Mutating a minibinder against a GUN4-like protein

The target is a GUN4-like domain-containing protein from Nostocales.

Target sequence: MAKNQTQIFHQKSWFSLDTHNYAFVNRYYSTGALGIYKKLKNFLADGKWREANEETRIVMLKVAGRSQEGFFQEEDIERFPRQDLETIDRLWRSYSLDRFGFNIQRYIWQNVQEDWHEFGDCLKWGYYDEWDNFQWISKEEINFTLNAPEGHLPAVFPCLTQSKRYSCGMGF

Starting binder sequence: MSSDEGFSPEERVDALDAVLGPRYDPGMSLEEMLEVTDEVREEFRAAAEEEGLLDNPLVQMIARALDREYNYYRELVERRRRR

Predicted structure:
Amino acid sequence: MAKNQTQIFHQKSWFSLDTHNYAFVNRYYSTGALGIYKKLKNFLADGKWREANEETRIVMLKVAGRSQEGFFQEEDIERFPRQDLETIDRLWRSYSLDRFGFNIQRYIWQNVQEDWHEFGDCLKWGYYDEWDNFQWISKEEINFTLNAPEGHLPAVFPCLTQSKRYSCGMGF
Amino acid sequence: MSSDEGFSPEERVDALDAVLGPRYDPGMSLEEMLEVTDEVREEFRAAAEEEGLLDNPLVQMIARALDREYNYYRELVERRRRR
């Protein structure tokens, strides 16, 4: 209802007959419809990767209703809307030549069979030191450039994995 | 490709959100995302053809964005199945 697109996604309802000249399609798919994601888009379009990463955390907290708490509860992760995850992912992909985004991270997570240390190593959110002990990088060590490895950004989970609240059972 | 030259990445993301968003459920796998994207891709083109809109630049942009989204999920799914 609030997203009136539900009715237009049925095969016969995507195009209004009274606006055959495409006004309906233009009205619903024009610029300015991103809502809470406009700030994120602007940072990505300007190549401000650090700010885009922080805004990703901020907007996810807003969607989950956790802006005052500043962190997710475990149930927020399980209930997080897929549509919002995909919108964020598409914004990151669109401005990063498909190098960044959540779906690359999901692929890697499953490819390493849910091993957190291998996941961190693949994304360069961590490394094995000279004694083979795994070390998570600090926030200051995140690479906020387009040269970072595939899937390195958005880096919203390194804080989460260092916080025991999120490191087990993440469903992204 | 040339049909996308007048559209920003923001416009393409917004269009995909509008067209695909209602079909998503929490917990969908990459394989399920691929299937849904393929269904919507086919439905959108069929509806556009029925309405005589296949040559419309906005419709073409949306159809191509759906194709790119489908290919993206397919790439990820095919990478993962190499076990």

All structures and binding effects described here were predicted by computer, and none was measured.

The first variant, Y24->R/M28->E/N56->F/L58->Y, gave a large predicted loss against the starting design. Binder Y24 had rested on target R82, Q83 and E86 and hydrogen-bonded to R90, so arginine there may have been repelled by the target's arginines. Binder M28 had made a backbone hydrogen bond to target R106, while binder N56 and L58 had touched target Y22, V25 and N26. The variant could not be placed reliably, leaving its contacts unknown, and the starting design remained the current lead.

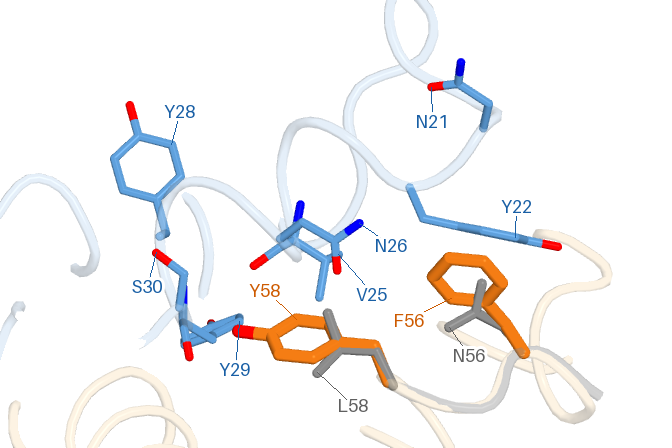
Binder L58->Y and N56->F overlaid on the starting pose near target Y22, V25 and N26, with old side chains gray, new ones orange and target residues blue. Dashes in these pictures mark polar contacts in a single prediction; the text goes by what most predictions agree on, which may be fewer bonds.

Predicted binding was sharply reduced by D14->N/L20->G, which had no trustworthy pose. Both binder positions lie in helix 1, where D14 had met target L34 and L20 had only grazed target R90. Glycine tends to destabilize helices, so a weakened scaffold is one possible explanation.

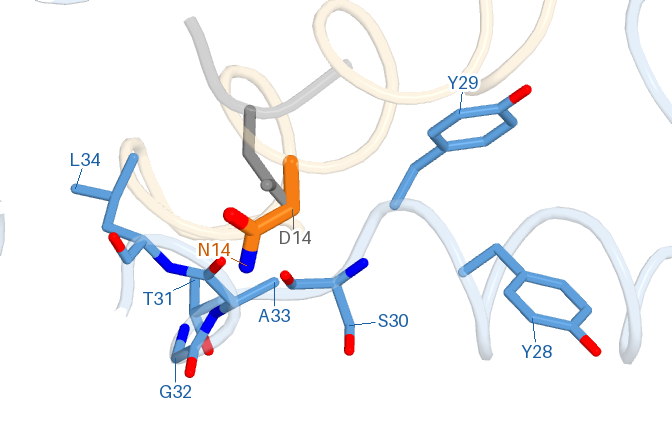
Binder D14->N overlaid on the starting pose near target Y29 and L34.

With D55->G/Q60->R, predicted binding was essentially unchanged. Neither binder position, one in a loop and one in helix 3, touched the target consistently before or after, which probably explains why the charge changes were tolerated. The mutations were not kept.

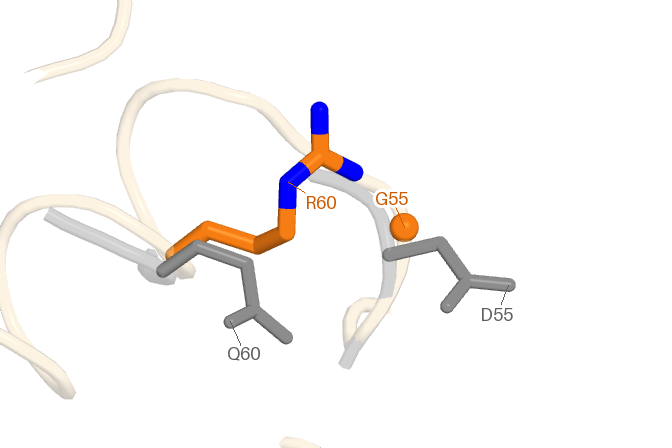
Binder D55->G and Q60->R, with no target residue close enough to draw.

A15->T/A18->M/L53->F/E69->W produced a large predicted loss. Binder A15 had touched target Y29, binder L53 had lain against target F15 and Y22, and binder A18 had no stable partner. Binder E69, in helix 3, had formed salt bridges with target R90 and R93, which tryptophan cannot make. That is a plausible cause, though no dependable pose was available to support it.

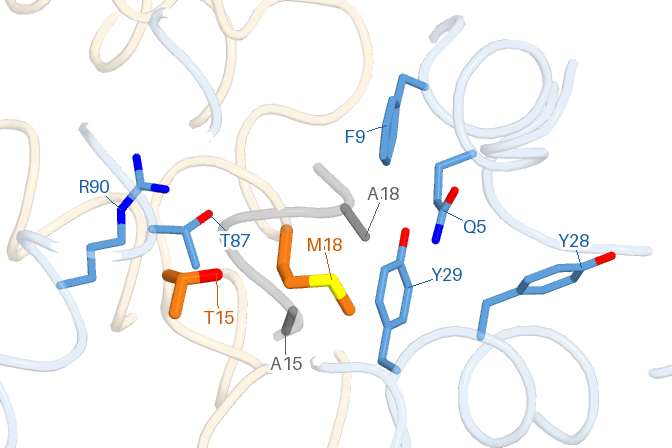
Binder A18->M and A15->T overlaid on the starting pose near target Y29, T87 and R90.

E69->D/Y73->W greatly reduced predicted binding and left the pose uncertain. Aspartate kept the charge of binder E69 but is shorter, and may have failed to reach target R90 and R93. Tryptophan at binder position 73 added bulk and removed the hydroxyl suited to its hydrogen bond with target E86. Either mutation could have been responsible.

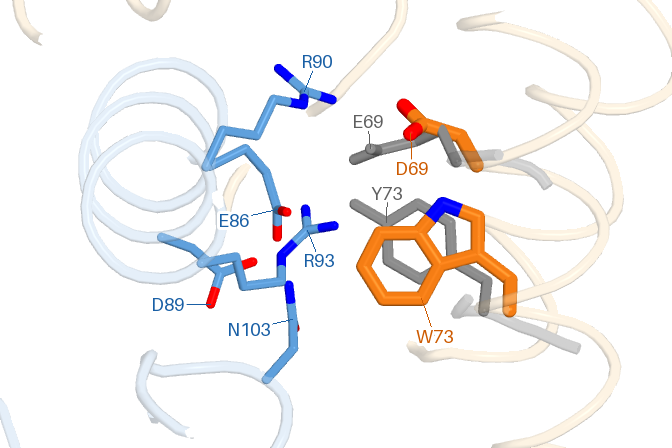
Binder E69->D and Y73->W overlaid on the starting pose near target E86, R90 and R93.

For Y24->H/G27->D, the predicted loss was large, with no reliable placement. Histidine offers a smaller ring than binder Y24 had laid against target R82, Q83 and E86. Binder G27 had scarcely touched target R82, but glycine permits unusual backbone angles, and replacing it may have distorted the loop.

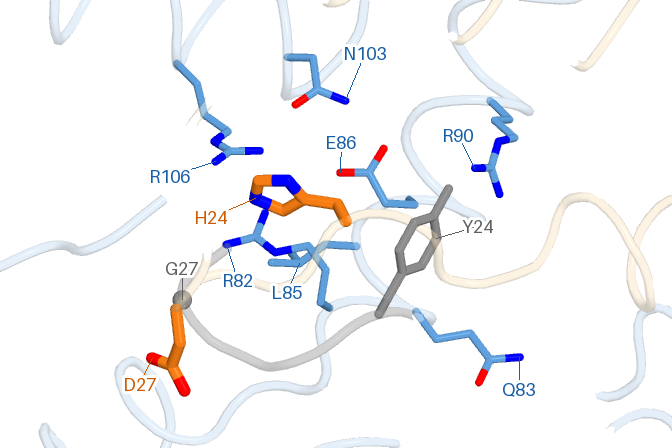
Binder Y24->H and G27->D overlaid on the starting pose near target R82, Q83 and E86.

Predicted binding fell steeply with V19->Q/Y72->L. Binder V19, in helix 1, had provided a nonpolar surface for target W14, and binder Y72, in helix 3, had leaned on target R93 and N103. A polar group beside the tryptophan or the loss of a flat ring beside the arginine could have been costly, but the pose was too uncertain to say.

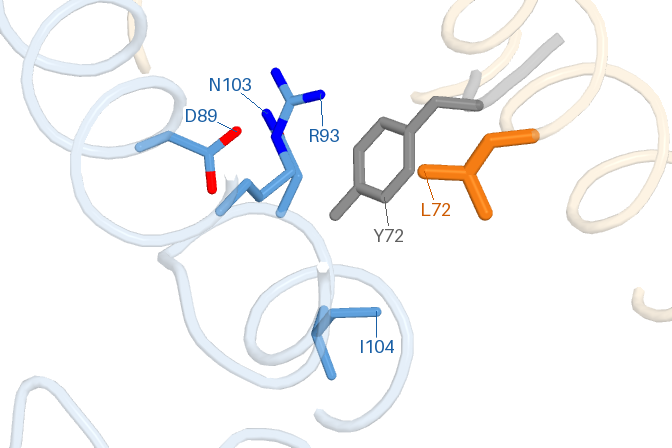
Binder Y72->L overlaid on the starting pose near target R93 and N103.

P9->Y/E10->H/E69->G/R79->F led to a large predicted loss and no credible pose. Binder P9 had sat against target Y95. The other mutations all removed charges used in salt bridges: binder E10 with target K41, binder E69 with target R90 and R93, and binder R79 with target E150. Their combined removal probably mattered.

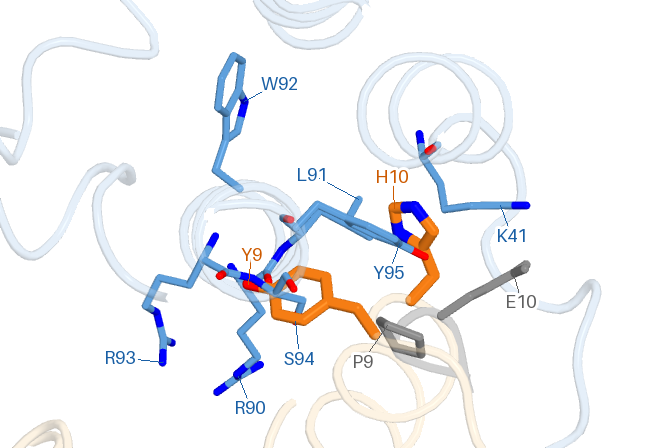
Binder E10->H and P9->Y overlaid on the starting pose near target K41 and Y95.

V19->Q/Y24->F also left predicted binding much reduced and the pose unresolved. Phenylalanine kept the ring of binder Y24 but could not hydrogen-bond to target R90. However, glutamine at binder position 19, beside target W14, had now appeared in two heavy losses, so the missing hydroxyl need not have been the cause.

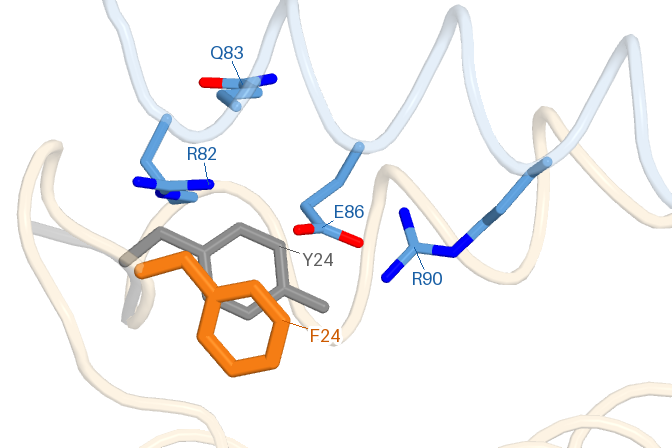
Binder Y24->F overlaid on the starting pose near target R82, Q83, E86 and R90.

E10->Q/P26->F gave a predicted loss, though a less drastic one. Binder Q10 still touched target K41, but lost the salt bridge, the contact with target L34 and a backbone hydrogen bond to target Y95. In the binder loop, F26 settled against target R79 and F80, where proline had made only glancing contact. Elsewhere, binder A15, M33 and L53 lost contact with target Y29, R82 and Y22, respectively. The added aromatic contact apparently did not make up for these losses.

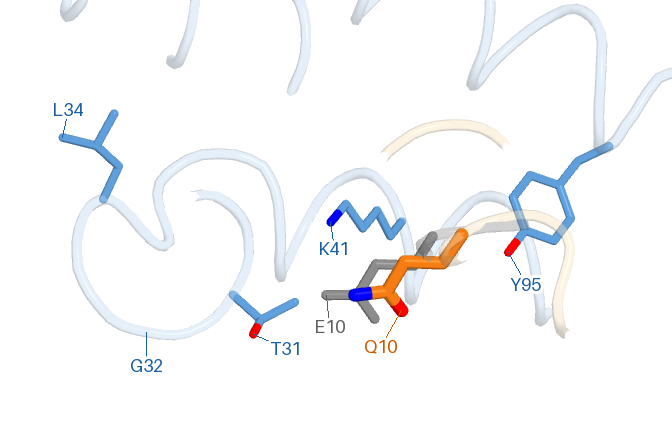
Binder E10->Q near target L34, K41 and Y95.

A large predicted loss followed A15->D/Y24->D/L53->A/R80->D, which could not be positioned with confidence. Aspartates replaced binder A15 beside target Y29, binder Y24 beside the already negative target E86, and binder R80, which had hydrogen-bonded to target Q110. Alanine at binder position 53 also offered less surface to target F15 and Y22. Both added charge and poorer packing may have contributed.

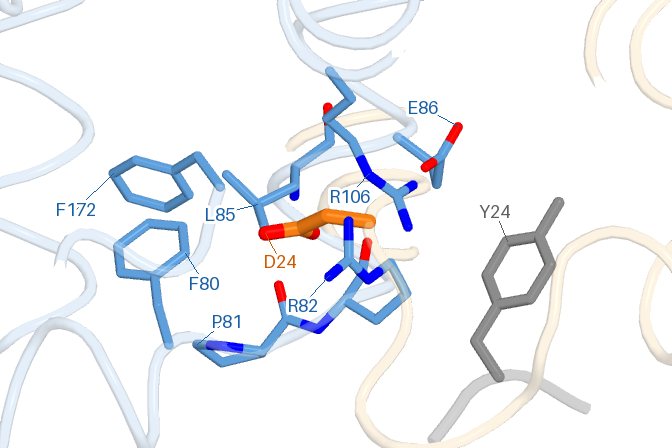
Binder Y24->D overlaid on the starting pose near target R82 and E86.

With S8->Y/I62->M, predicted binding was strongly reduced. Binder S8, just before helix 1, had no lasting target contact, and binder I62, in helix 3, had touched target Y29. No reliable pose emerged, and the earlier contacts do not explain so large an effect.

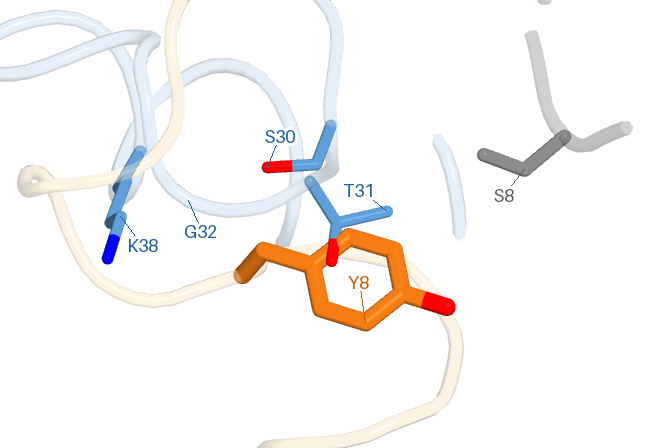
Binder S8->Y overlaid on the starting pose near target S30, T31 and K38.

G21->N/F44->M resulted in a large predicted loss, again with an uncertain pose. Binder G21, in helix 1, had brushed target Q83, while binder F44, in helix 2, had nestled against target W14 and F15. Flexible methionine may have fitted those rings less well, although crowding by the asparagine was also possible.

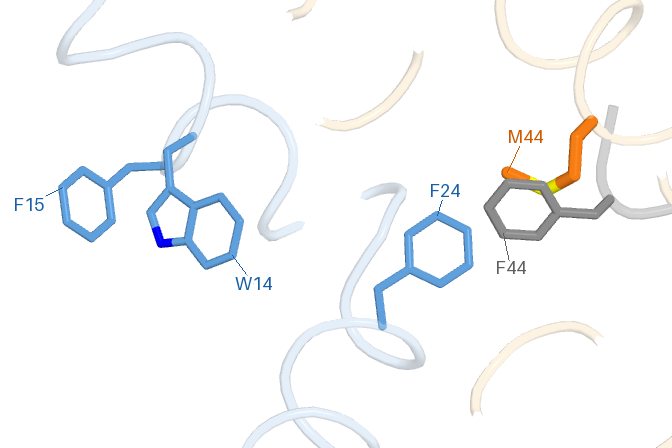
Binder F44->M near target W14, F15 and F24.

Predicted binding was improved by P9->I/D17->N/L30->F/M33->T. In helix 1, binder I9 kept the contact with target Y95 and added S94. Binder D17 had hydrogen-bonded to target Q83 and T87; N17 held both, Q83 through a backbone bond, and added one to R90. An amide can both donate and accept hydrogen bonds, which may suit this polar patch. In helix 2, the larger binder F30 extended the leucine's contacts with target N103, R106 and Y107 to Q110, while binder T33 largely withdrew from target R82 and E86.

Nearby, binder A18 reached target F24, and binder D25 and Y73 gained hydrogen bonds to target R82 and N103, respectively. Binder V13 parted from target L91, binder A15 from target Y29, and binder Y24 lost its hydrogen bond to target R90, suggesting that bond was dispensable. No single mutation could be credited, and all four were carried forward in the current lead.

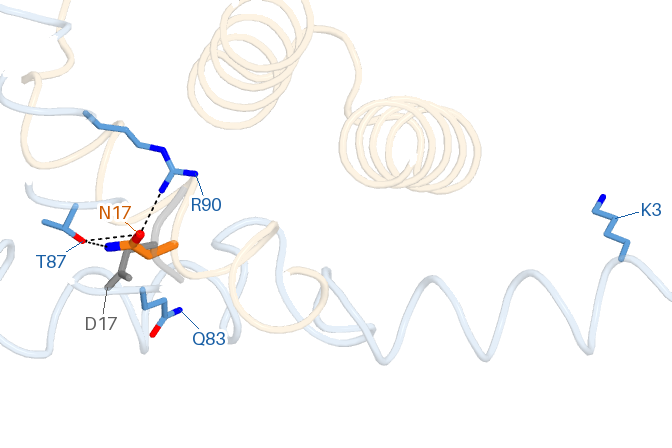
Binder D17->N near target Q83, T87 and R90.

L58->Q/Y72->F, in helix 3, gave a predicted gain over that lead. Binder L58 had by then only skimmed target V25, whereas Q58 lay against target F24 and hydrogen-bonded to its backbone. Binder F72 retained the contacts with target R93 and N103 and added I104. Since leucine here had accompanied a loss, the ring may matter more than the hydroxyl, although neither substitution was tested alone. Binder F44 also gained target F24, and binder D14 left target A33. Both mutations were kept.

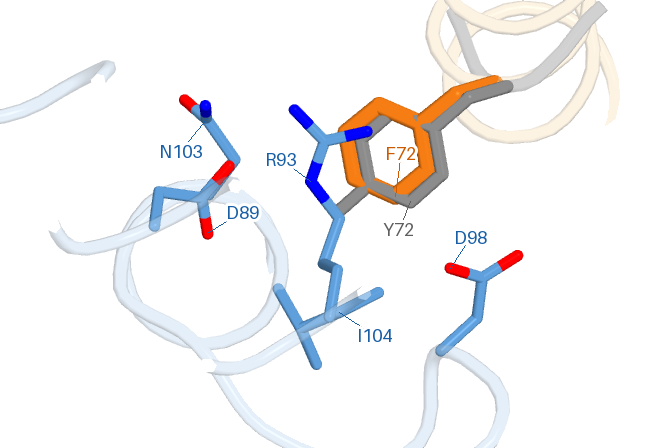
Binder Y72->F near target R93, N103 and I104.

This variant, P9->I/D17->N/L30->F/M33->T/L58->Q/Y72->F relative to the start, was the best overall, with a confidently modelled interface and a large predicted gain over the starting design.

Final binder sequence: MSSDEGFSIEERVDALNAVLGPRYDPGMSFEETLEVTDEVREEFRAAAEEEGLLDNPQVQMIARALDREYNFYRELVERRRRR

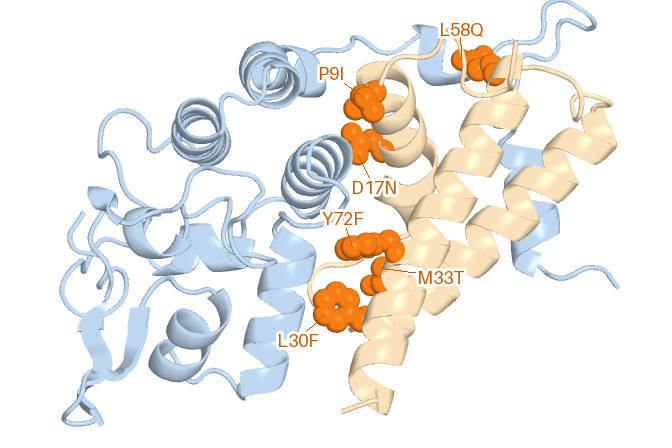
The final complex, with the target pale blue, the binder pale orange and the mutated side chains as orange spheres.

The predictions favor a binder that covers the aromatic patch of target W14, F15, Y22 and F24 with nonpolar side chains, here binder V19, F44, L53 and I62, with binder Q58 bonding to the backbone alongside. Along the target's helices, they favor a nonpolar binder residue 9 against target Y95, an amide at 17 among target Q83, T87 and R90, and aromatic rings at 30 and 72 around target N103. The favored designs also kept binder Y24 against target R82 and E86, binder Y73 bonded to target E86, and the salt bridges of binder E10 to target K41, E69 to R90 and R93, and R79 to E150.

The predictions argue against neutralizing those charges, shortening binder E69, replacing binder Y24 or F44, or putting a polar group at binder position 19. Because every variant combined mutations, these preferences remain inferences rather than isolated effects.